# Mutational analysis of a minibinder designed against a histidine-containing phosphotransfer protein

The target is a histidine-containing phosphotransfer protein from Mesangiospermae.

Target sequence: MEYSNLRHRAADMRKSLFDQGYLDEQFYQLEELQDEVSPNFVEEVVTLFFRDSARLISNIEQTLDKCPQDFVKLDAYVHQLKDSSSSIGASRVKNACTLCREYCDEKNLEGCLKLFHKLKREHAVLRQKLGSYFQLLRQVGPMEIATRPSM

Starting binder sequence: MSIIEEYKKFRKKIRELLLRLLKRIFGSATDDDDDDDDDDKKEREEYIKELSDLYKEFKEAKEKAKKEKQ

Co-folded model of the target and the binder:
Amino acid sequence: MEYSNLRHRAADMRKSLFDQGYLDEQFYQLEELQDEVSPNFVEEVVTLFFRDSARLISNIEQTLDKCPQDFVKLDAYVHQLKDSSSSIGASRVKNACTLCREYCDEKNLEGCLKLFHKLKREHAVLRQKLGSYFQLLRQVGPMEIATRPSM
Amino acid sequence: MSIIEEYKKFRKKIRELLLRLLKRIFGSATDDDDDDDDDDKKEREEYIKELSDLYKEFKEAKEKAKKEKQ
Repeated sequence: MEYSNLRHRAADMRKSLFDQGYLDEQFYQLEELQDEVSPNFVEEVVTLFFRDSARLISNIEQTLDKCPQDFVKLDAYVHQLKDSSSSIGASRVKNACTLCREYCDEKNLEGCLKLFHKLKREHAVLRQKLGSYFQLLRQVGPMEIATRPSM
Repeated sequence: MSIIEEYKKFRKKIRELLLRLLKRIFGSATDDDDDDDDDDKKEREEYIKELSDLYKEFKEAKEKAKKEKQ
């Protein structure tokens, strides 16, 4: 029995992630590196990203809890998260990081807290959506990579 | 060897280097790291730059292979 319905659902989910701005063209670049020799490459990279980003978010939370006016330390952690998000094409998280850094530069704690809350929300939504996407891809199977759109 | 086959070999090499860099960048958040160590901060920044350079090389190789296929 063919799994063609699963393939269409995976393609639809992927398209939605790009259309809603959760992913950008950098993610497509990761997909182009994946092939039959390394069929889980994108998922491996994304898994590493979420371990790193979860730790960075925890460090930001601790800084805000214990030293909320240490804007140098806050900016350093948010900068690292922005770089990591950019490396996998997590554009909504990256953009929230950018705005948060602007408030850090202004030494505006209220703005930093507001944008950190938004950053956490965007990160959590992305984690859920990519988790669902990779779970669906595992059901489709590794034999054939879904159609890769040409850029 | 064709241009497409050379591109696939280069892609494989890029994948291996990129994963190694990503594991150093993302994996450096292990329990044994000294968070205040200036050497660790410097290494992460260097790895991010290397990662950016690798993506640029891959993009250029893709464009070169696309042109020669035309």

Every structure described here, like every gain, loss or neutral effect, is a computational estimate rather than a measurement.

## 1. L51E

L51E, in binder helix 2, makes the design far less likely to bind, by the model, than the starting sequence, which serves as the reference. L51 only grazes target S87, yet the glutamate variant cannot be placed reliably on the target. So light a contact does not explain the loss; a charge may be costly where the interface limits access to water. The mutation is dropped.

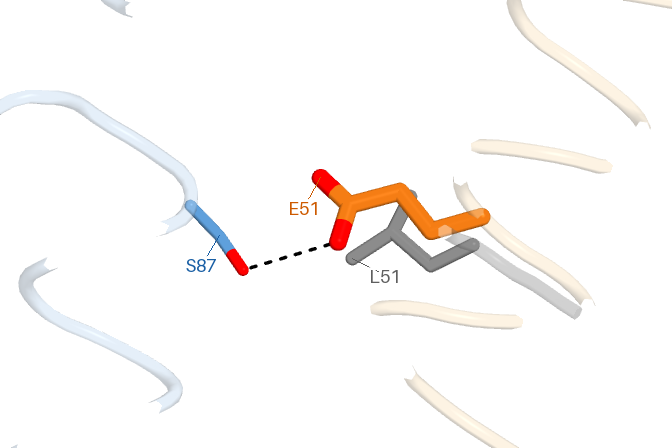
L51E beside target S87, with the old side chain in gray, the new one in orange and the target in blue. Dashes in these pictures mark polar contacts in a single prediction; the description keeps to bonds found in a majority of the models.

## 2. R15Y

With R15Y in binder helix 1, the model finds binding far less likely. In the reference, R15 forms a salt bridge with target D35, hydrogen bonds to the backbone of target L33, and lies against target L33, S38 and F41. The variant has no dependable binding geometry. Tyrosine offers a broad packing surface but no positive charge, so it probably cannot replace these polar interactions. R15 is retained.

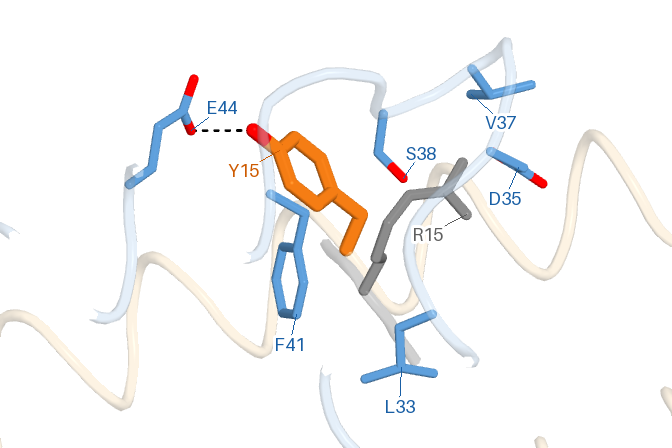
R15Y with target L33, D35, V37, S38, F41 and E44.

## 3. K62M

The helix 2 mutation K62M is predicted to make binding far less likely and is discarded. Binder K62 rests against target E32 and forms a salt bridge with it, whereas the placement of the variant is uncertain. Methionine preserves a long, flexible side chain while removing the charge, which suggests that the ion pair is the important part of this contact.

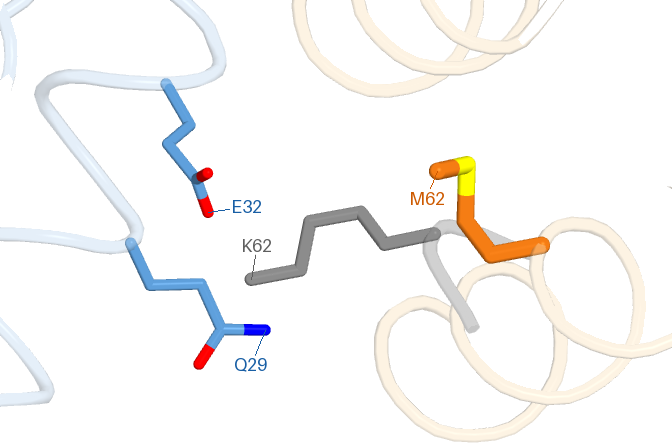
K62M with target Q29 and E32, the variant superimposed on the earlier design's pose.

## 4. R44T

R44T, also in helix 2, leaves the design less likely to bind, by the model. Binder R44 pairs with target D52, contacts Q80 and donates a hydrogen bond to S84. No convincing complex emerges with threonine, which is neutral and presumably too short to span these target residues. The reference is unchanged.

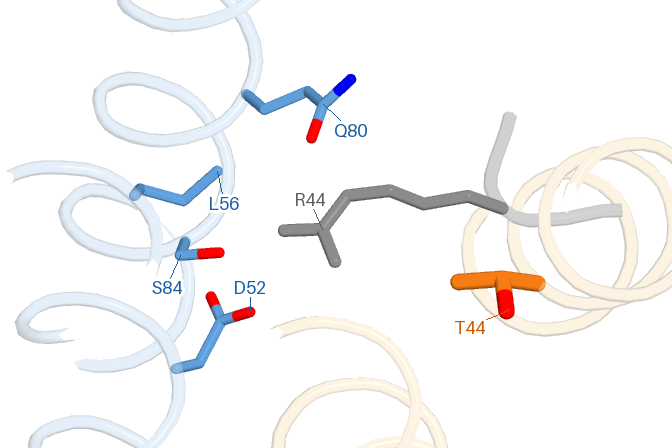
R44T overlaid on the earlier design's pose, with target D52, L56, Q80 and S84.

## 5. R15T

According to the model, the R15T variant is far less likely to bind, and it is set aside. Its position on the target is unresolved. Threonine can form hydrogen bonds, but its hydroxyl stays close to the binder helix, probably too far from target D35 and the L33 backbone to stand in for arginine.

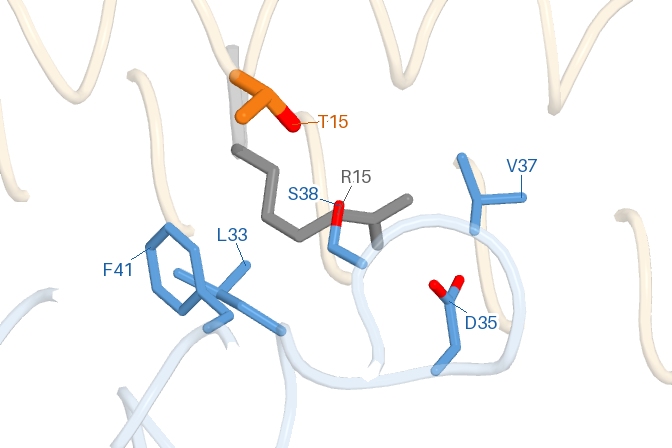
R15T with target L33, D35, V37, S38 and F41.

## 6. R15A

This step introduces R15A, and binding is computed to be far less likely than for the reference. Alanine removes the groups that meet target L33, D35, S38 and F41, and no reliable pose remains. Since alanine suits helices well, the loss points to missing arginine interactions more than to a weakened helix. The mutation is not kept.

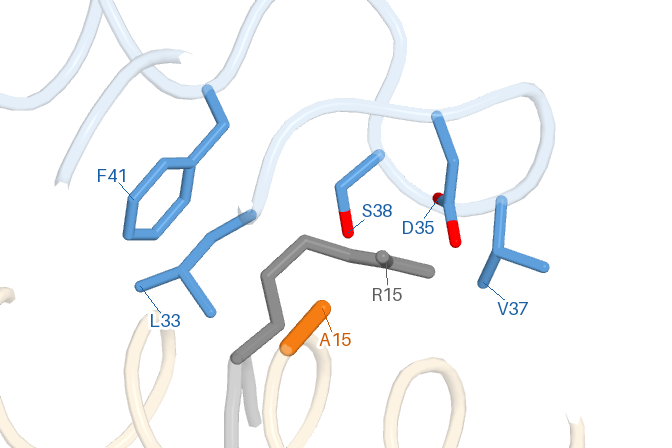
R15A alongside target L33, D35, V37, S38 and F41.

## 7. R15P

R15P yields a design that the model rates far less likely to bind, so the reference stands. The variant cannot be positioned with confidence. Proline gives up the salt bridge to target D35 and, lacking a backbone amide hydrogen, may also distort binder helix 1. Distortion need not be invoked, however, because alanine also causes a large loss.

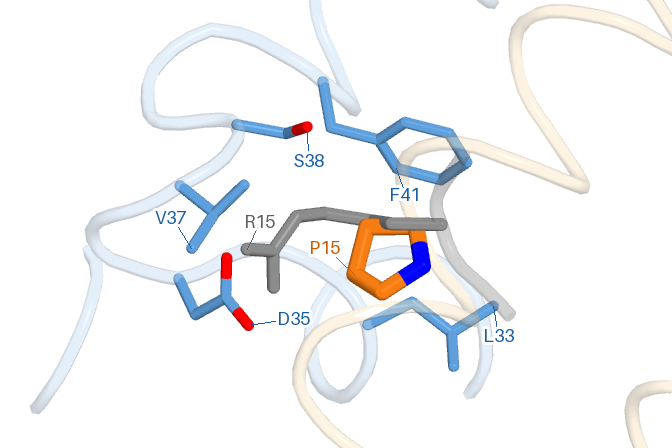
R15P near target L33, D35, V37, S38 and F41.

## 8. Y55F

Y55F, in binder helix 2, makes the design more likely to bind, by the model, and the variant becomes the reference. Y55 contacts target Q26, Q29 and L30 and hydrogen bonds to the backbone of S87. F55 loses that bond and sits against target Q29 and L33.

The binder also shifts on the target. Its L22 exchanges target V45 for L48 and S84, its I25 reaches target Q80, and its F58 leaves target L33. A fully nonpolar ring may suit this leucine-rich surface better, since burying a hydroxyl can cost more than its hydrogen bond repays. That local effect cannot be separated from the overall shift.

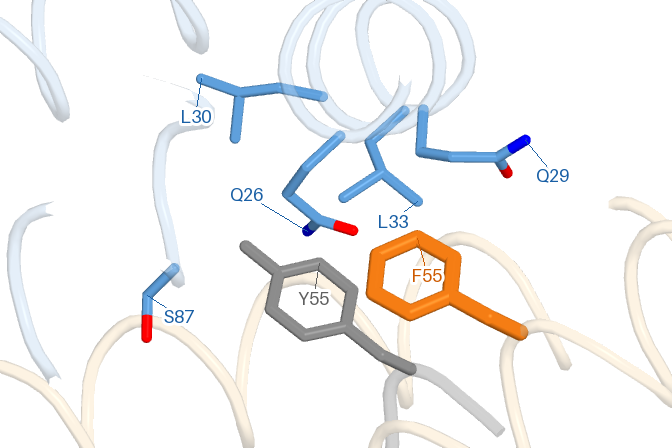
Y55F with target Q26, Q29, L30, L33 and S87.

## 9. I14L

Adding I14L in helix 1 makes predicted binding less likely than for the Y55F reference. Both isomers contact target L33. Elsewhere, binder R44 gains packing and a hydrogen bond with target Q80, and binder F55 reaches target Q26, while binder L22 loses target S84 and binder I25 loses target Q80 and D83. Altered branching may change how the helix seats, but these mixed changes do not clearly explain the decline. I14 stays.

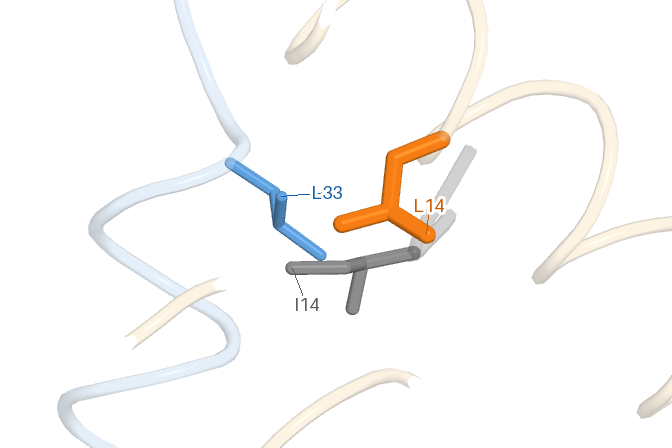
I14L beside target L33.

## 10. T30P

With T30P at the end of binder helix 1, the design is about as likely to bind as the reference, by the model. T30 only skims target R55 and N59, whereas P30 lies against target Y77. The backbone of binder I25 gains a hydrogen bond to target Q80, and binder A29 loses its contacts with target L56 and N59. These changes may offset one another. The mutation is not carried forward.

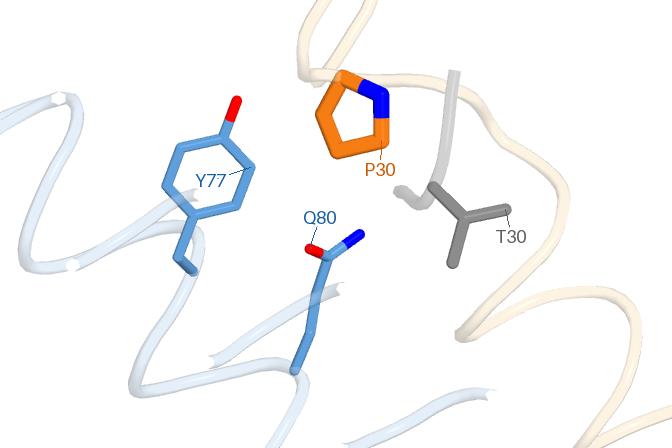
T30P with target Y77 and Q80, the old binder superimposed on the new pose.

## 11. R15L

R15L renders binding far less likely in the model and is rejected. In the current reference, binder R15 keeps its original contacts and also hydrogen bonds to target S38. The leucine variant has no well-defined pose. Although leucine could in principle pack near target L33 and F41, it can neither pair with D35 nor donate side-chain hydrogen bonds. Aromatic, polar, small and aliphatic replacements all fare poorly, suggesting a need for arginine's combination of reach and charge.

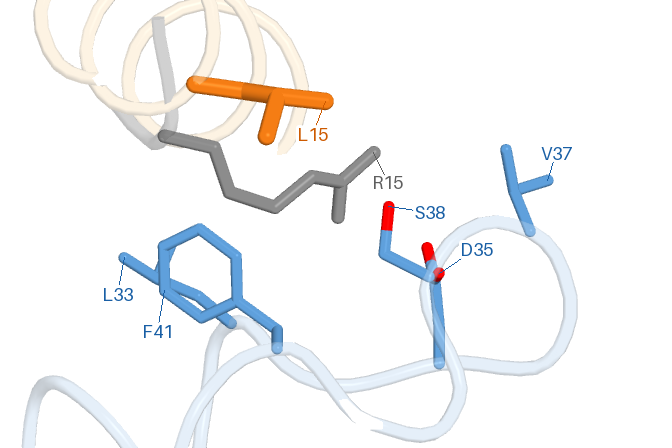
R15L with target L33, D35, V37, S38 and F41.

## 12. L18R

The model judges L18R, in helix 1, far less likely to bind than the reference. Binder L18 contacts target F41, and the arginine variant gives no trustworthy arrangement. A long, charged side chain is probably hard to accommodate among nonpolar target residues such as L30, L33, F41 and V45. The mutation is dropped.

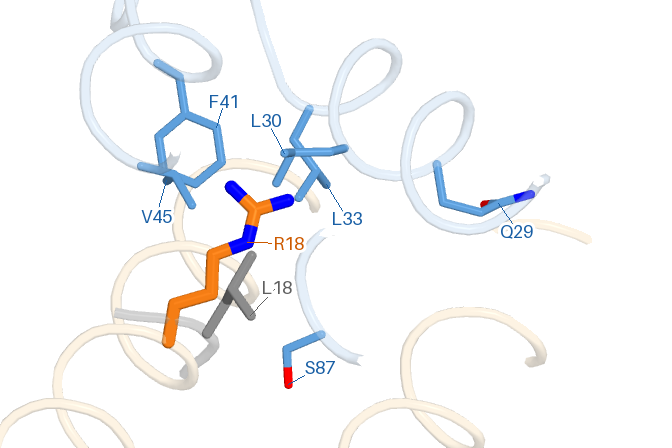
L18R overlaid on the earlier design's pose, with target Q29, L30, L33, F41, V45 and S87.

## 13. L18Y

With L18Y, the design is predicted to be less likely to bind, and the reference holds. Y18 keeps the contact with target F41, adds L30 and V45, and hydrogen bonds to the S87 backbone. Binder L22 trades target S84 for V45 and binder F58 regains target L33, but binder I25 and F26 lose target Q80 and S53, respectively. The bulky ring may gain its own contacts at the expense of the fit farther along helix 1.

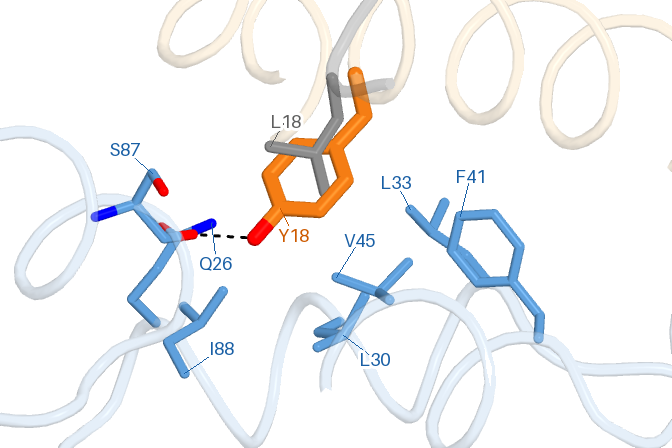
L18Y among target Q26, L30, L33, F41, V45, S87 and I88.

## 14. L18T

With L18T, the design is predicted to be more likely to bind, and L18T/Y55F becomes the reference. T18 contacts target L33 in place of F41. Binder L22 moves from target L48 and S84 back to V45, binder K23 meets target L48, and binder R44 meets target Q80, although binder R15 loses its hydrogen bond to target S38. Together with the arginine and tyrosine results, this suggests that a smaller residue lets the surrounding side chains settle more favorably.

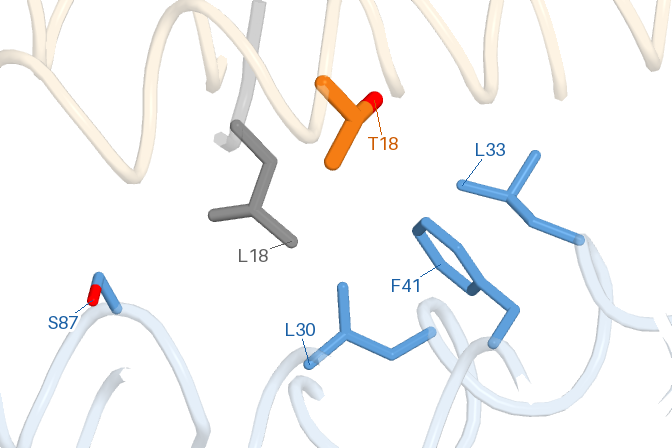
L18T with target L30, L33, F41 and S87.

## 15. Y7F

Y7F leaves the modelled likelihood of binding essentially unchanged from that of the L18T/Y55F reference. Neither ring makes a persistent target contact from this early position in binder helix 1, so the hydroxyl appears to matter little for recognition. Y7 is retained.

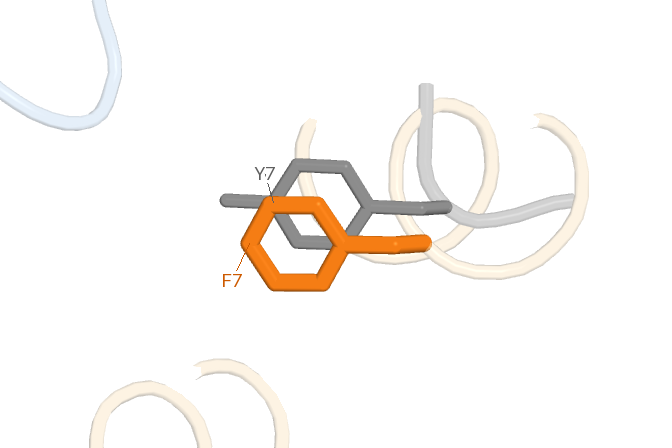
Y7F, with no target residue near enough to be drawn.

## 16. A29G

The A29G variant is about equally likely to bind, by the model, and is not adopted. Near the end of binder helix 1, A29 brushes target R55, while G29 makes similarly slight contact with target Q80. The methyl group probably contributes little at this edge of the interface.

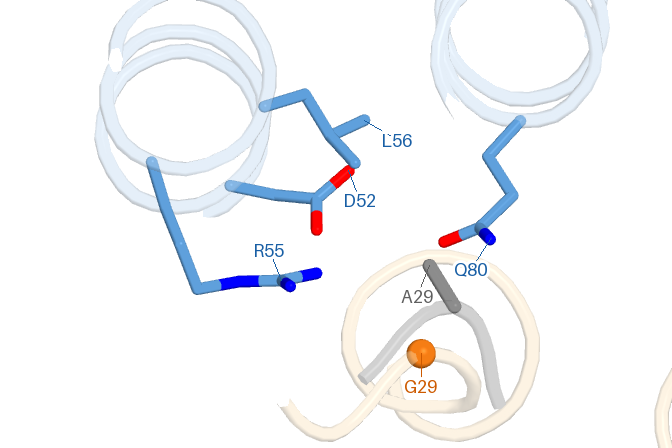
A29G with target D52, R55, L56 and Q80.

## 17. F26G

F26G, in helix 1, makes the design far less likely to bind in the prediction. Binder F26 nestles against target L48, F49, D52 and S84, and its backbone hydrogen bonds to target R55. G26 retains only marginal contact with target D52 and R55. Binder T18 moves from target L33 to F41 and V45, and binder R15 regains its bond to target S38, without making up the loss. Removing the ring probably leaves a largely nonpolar patch uncovered, and glycine may also loosen the helix. F26 stays.

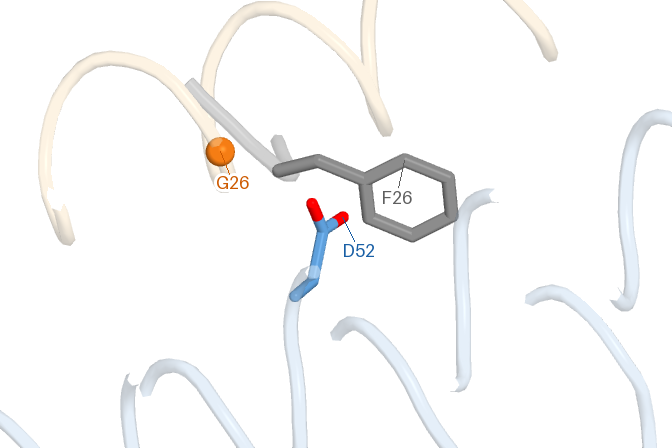
F26G with target D52, the old binder superimposed on the new pose.

## 18. L51F

By the model, L51F in helix 2 is less likely to bind than the reference and is not kept. Binder L51 now rests against target S87. F51 preserves that contact and adds target Q26, while binder T18 gains target F41. The added contacts do not explain the decline, although the result with glutamate and this one together suggest a preference for a nonpolar side chain of moderate size.

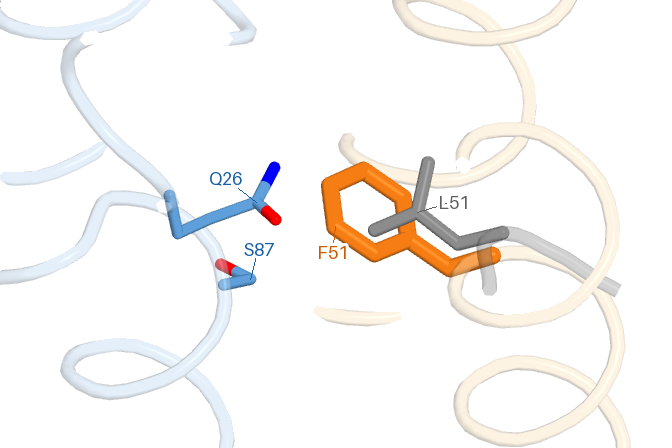
L51F with target Q26 and S87.

## Final design and interface preferences

The best design is L18T/Y55F, which the model finds far more likely to bind than the starting sequence, with a confidently predicted interface.

Final binder sequence: MSIIEEYKKFRKKIRELTLRLLKRIFGSATDDDDDDDDDDKKEREEYIKELSDLFKEFKEAKEKAKKEKQ

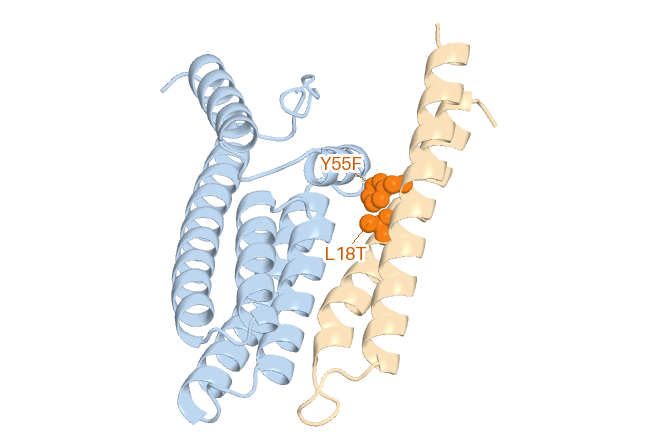
The whole final complex, with the target in pale blue, the binder in pale orange and the L18T/Y55F side chains as orange spheres.

The predictions favor long, positively charged binder residues opposite the target's acidic groups. R15 pairs with target D35 and also bonds to the L33 backbone, K62 pairs with target E32, and R44 pairs with target D83 in the final pose, having started at D52. Every neutral replacement tried at these positions makes predicted binding less likely. Binder R11 also pairs with target D35 but is untested.

Between these charges, the predictions favor closely fitted packing. Binder F26 supplies a ring against target L48 and F49, and binder F55, preferred over tyrosine, covers target Q29, L30 and L33. Target L33 also receives binder I14, preferred over leucine, and the compact T18. Binder L19, L22, K23, I48 and F58 complete the surface, although no mutation tests them, while positions 7, 29 and 30 tolerate the changes tried.

By the model, the changes to avoid in the binder are neutralizing positions 15, 44 or 62, removing the ring at 26, placing a bulky or charged residue at 18, and replacing L51 with an acidic or aromatic side chain.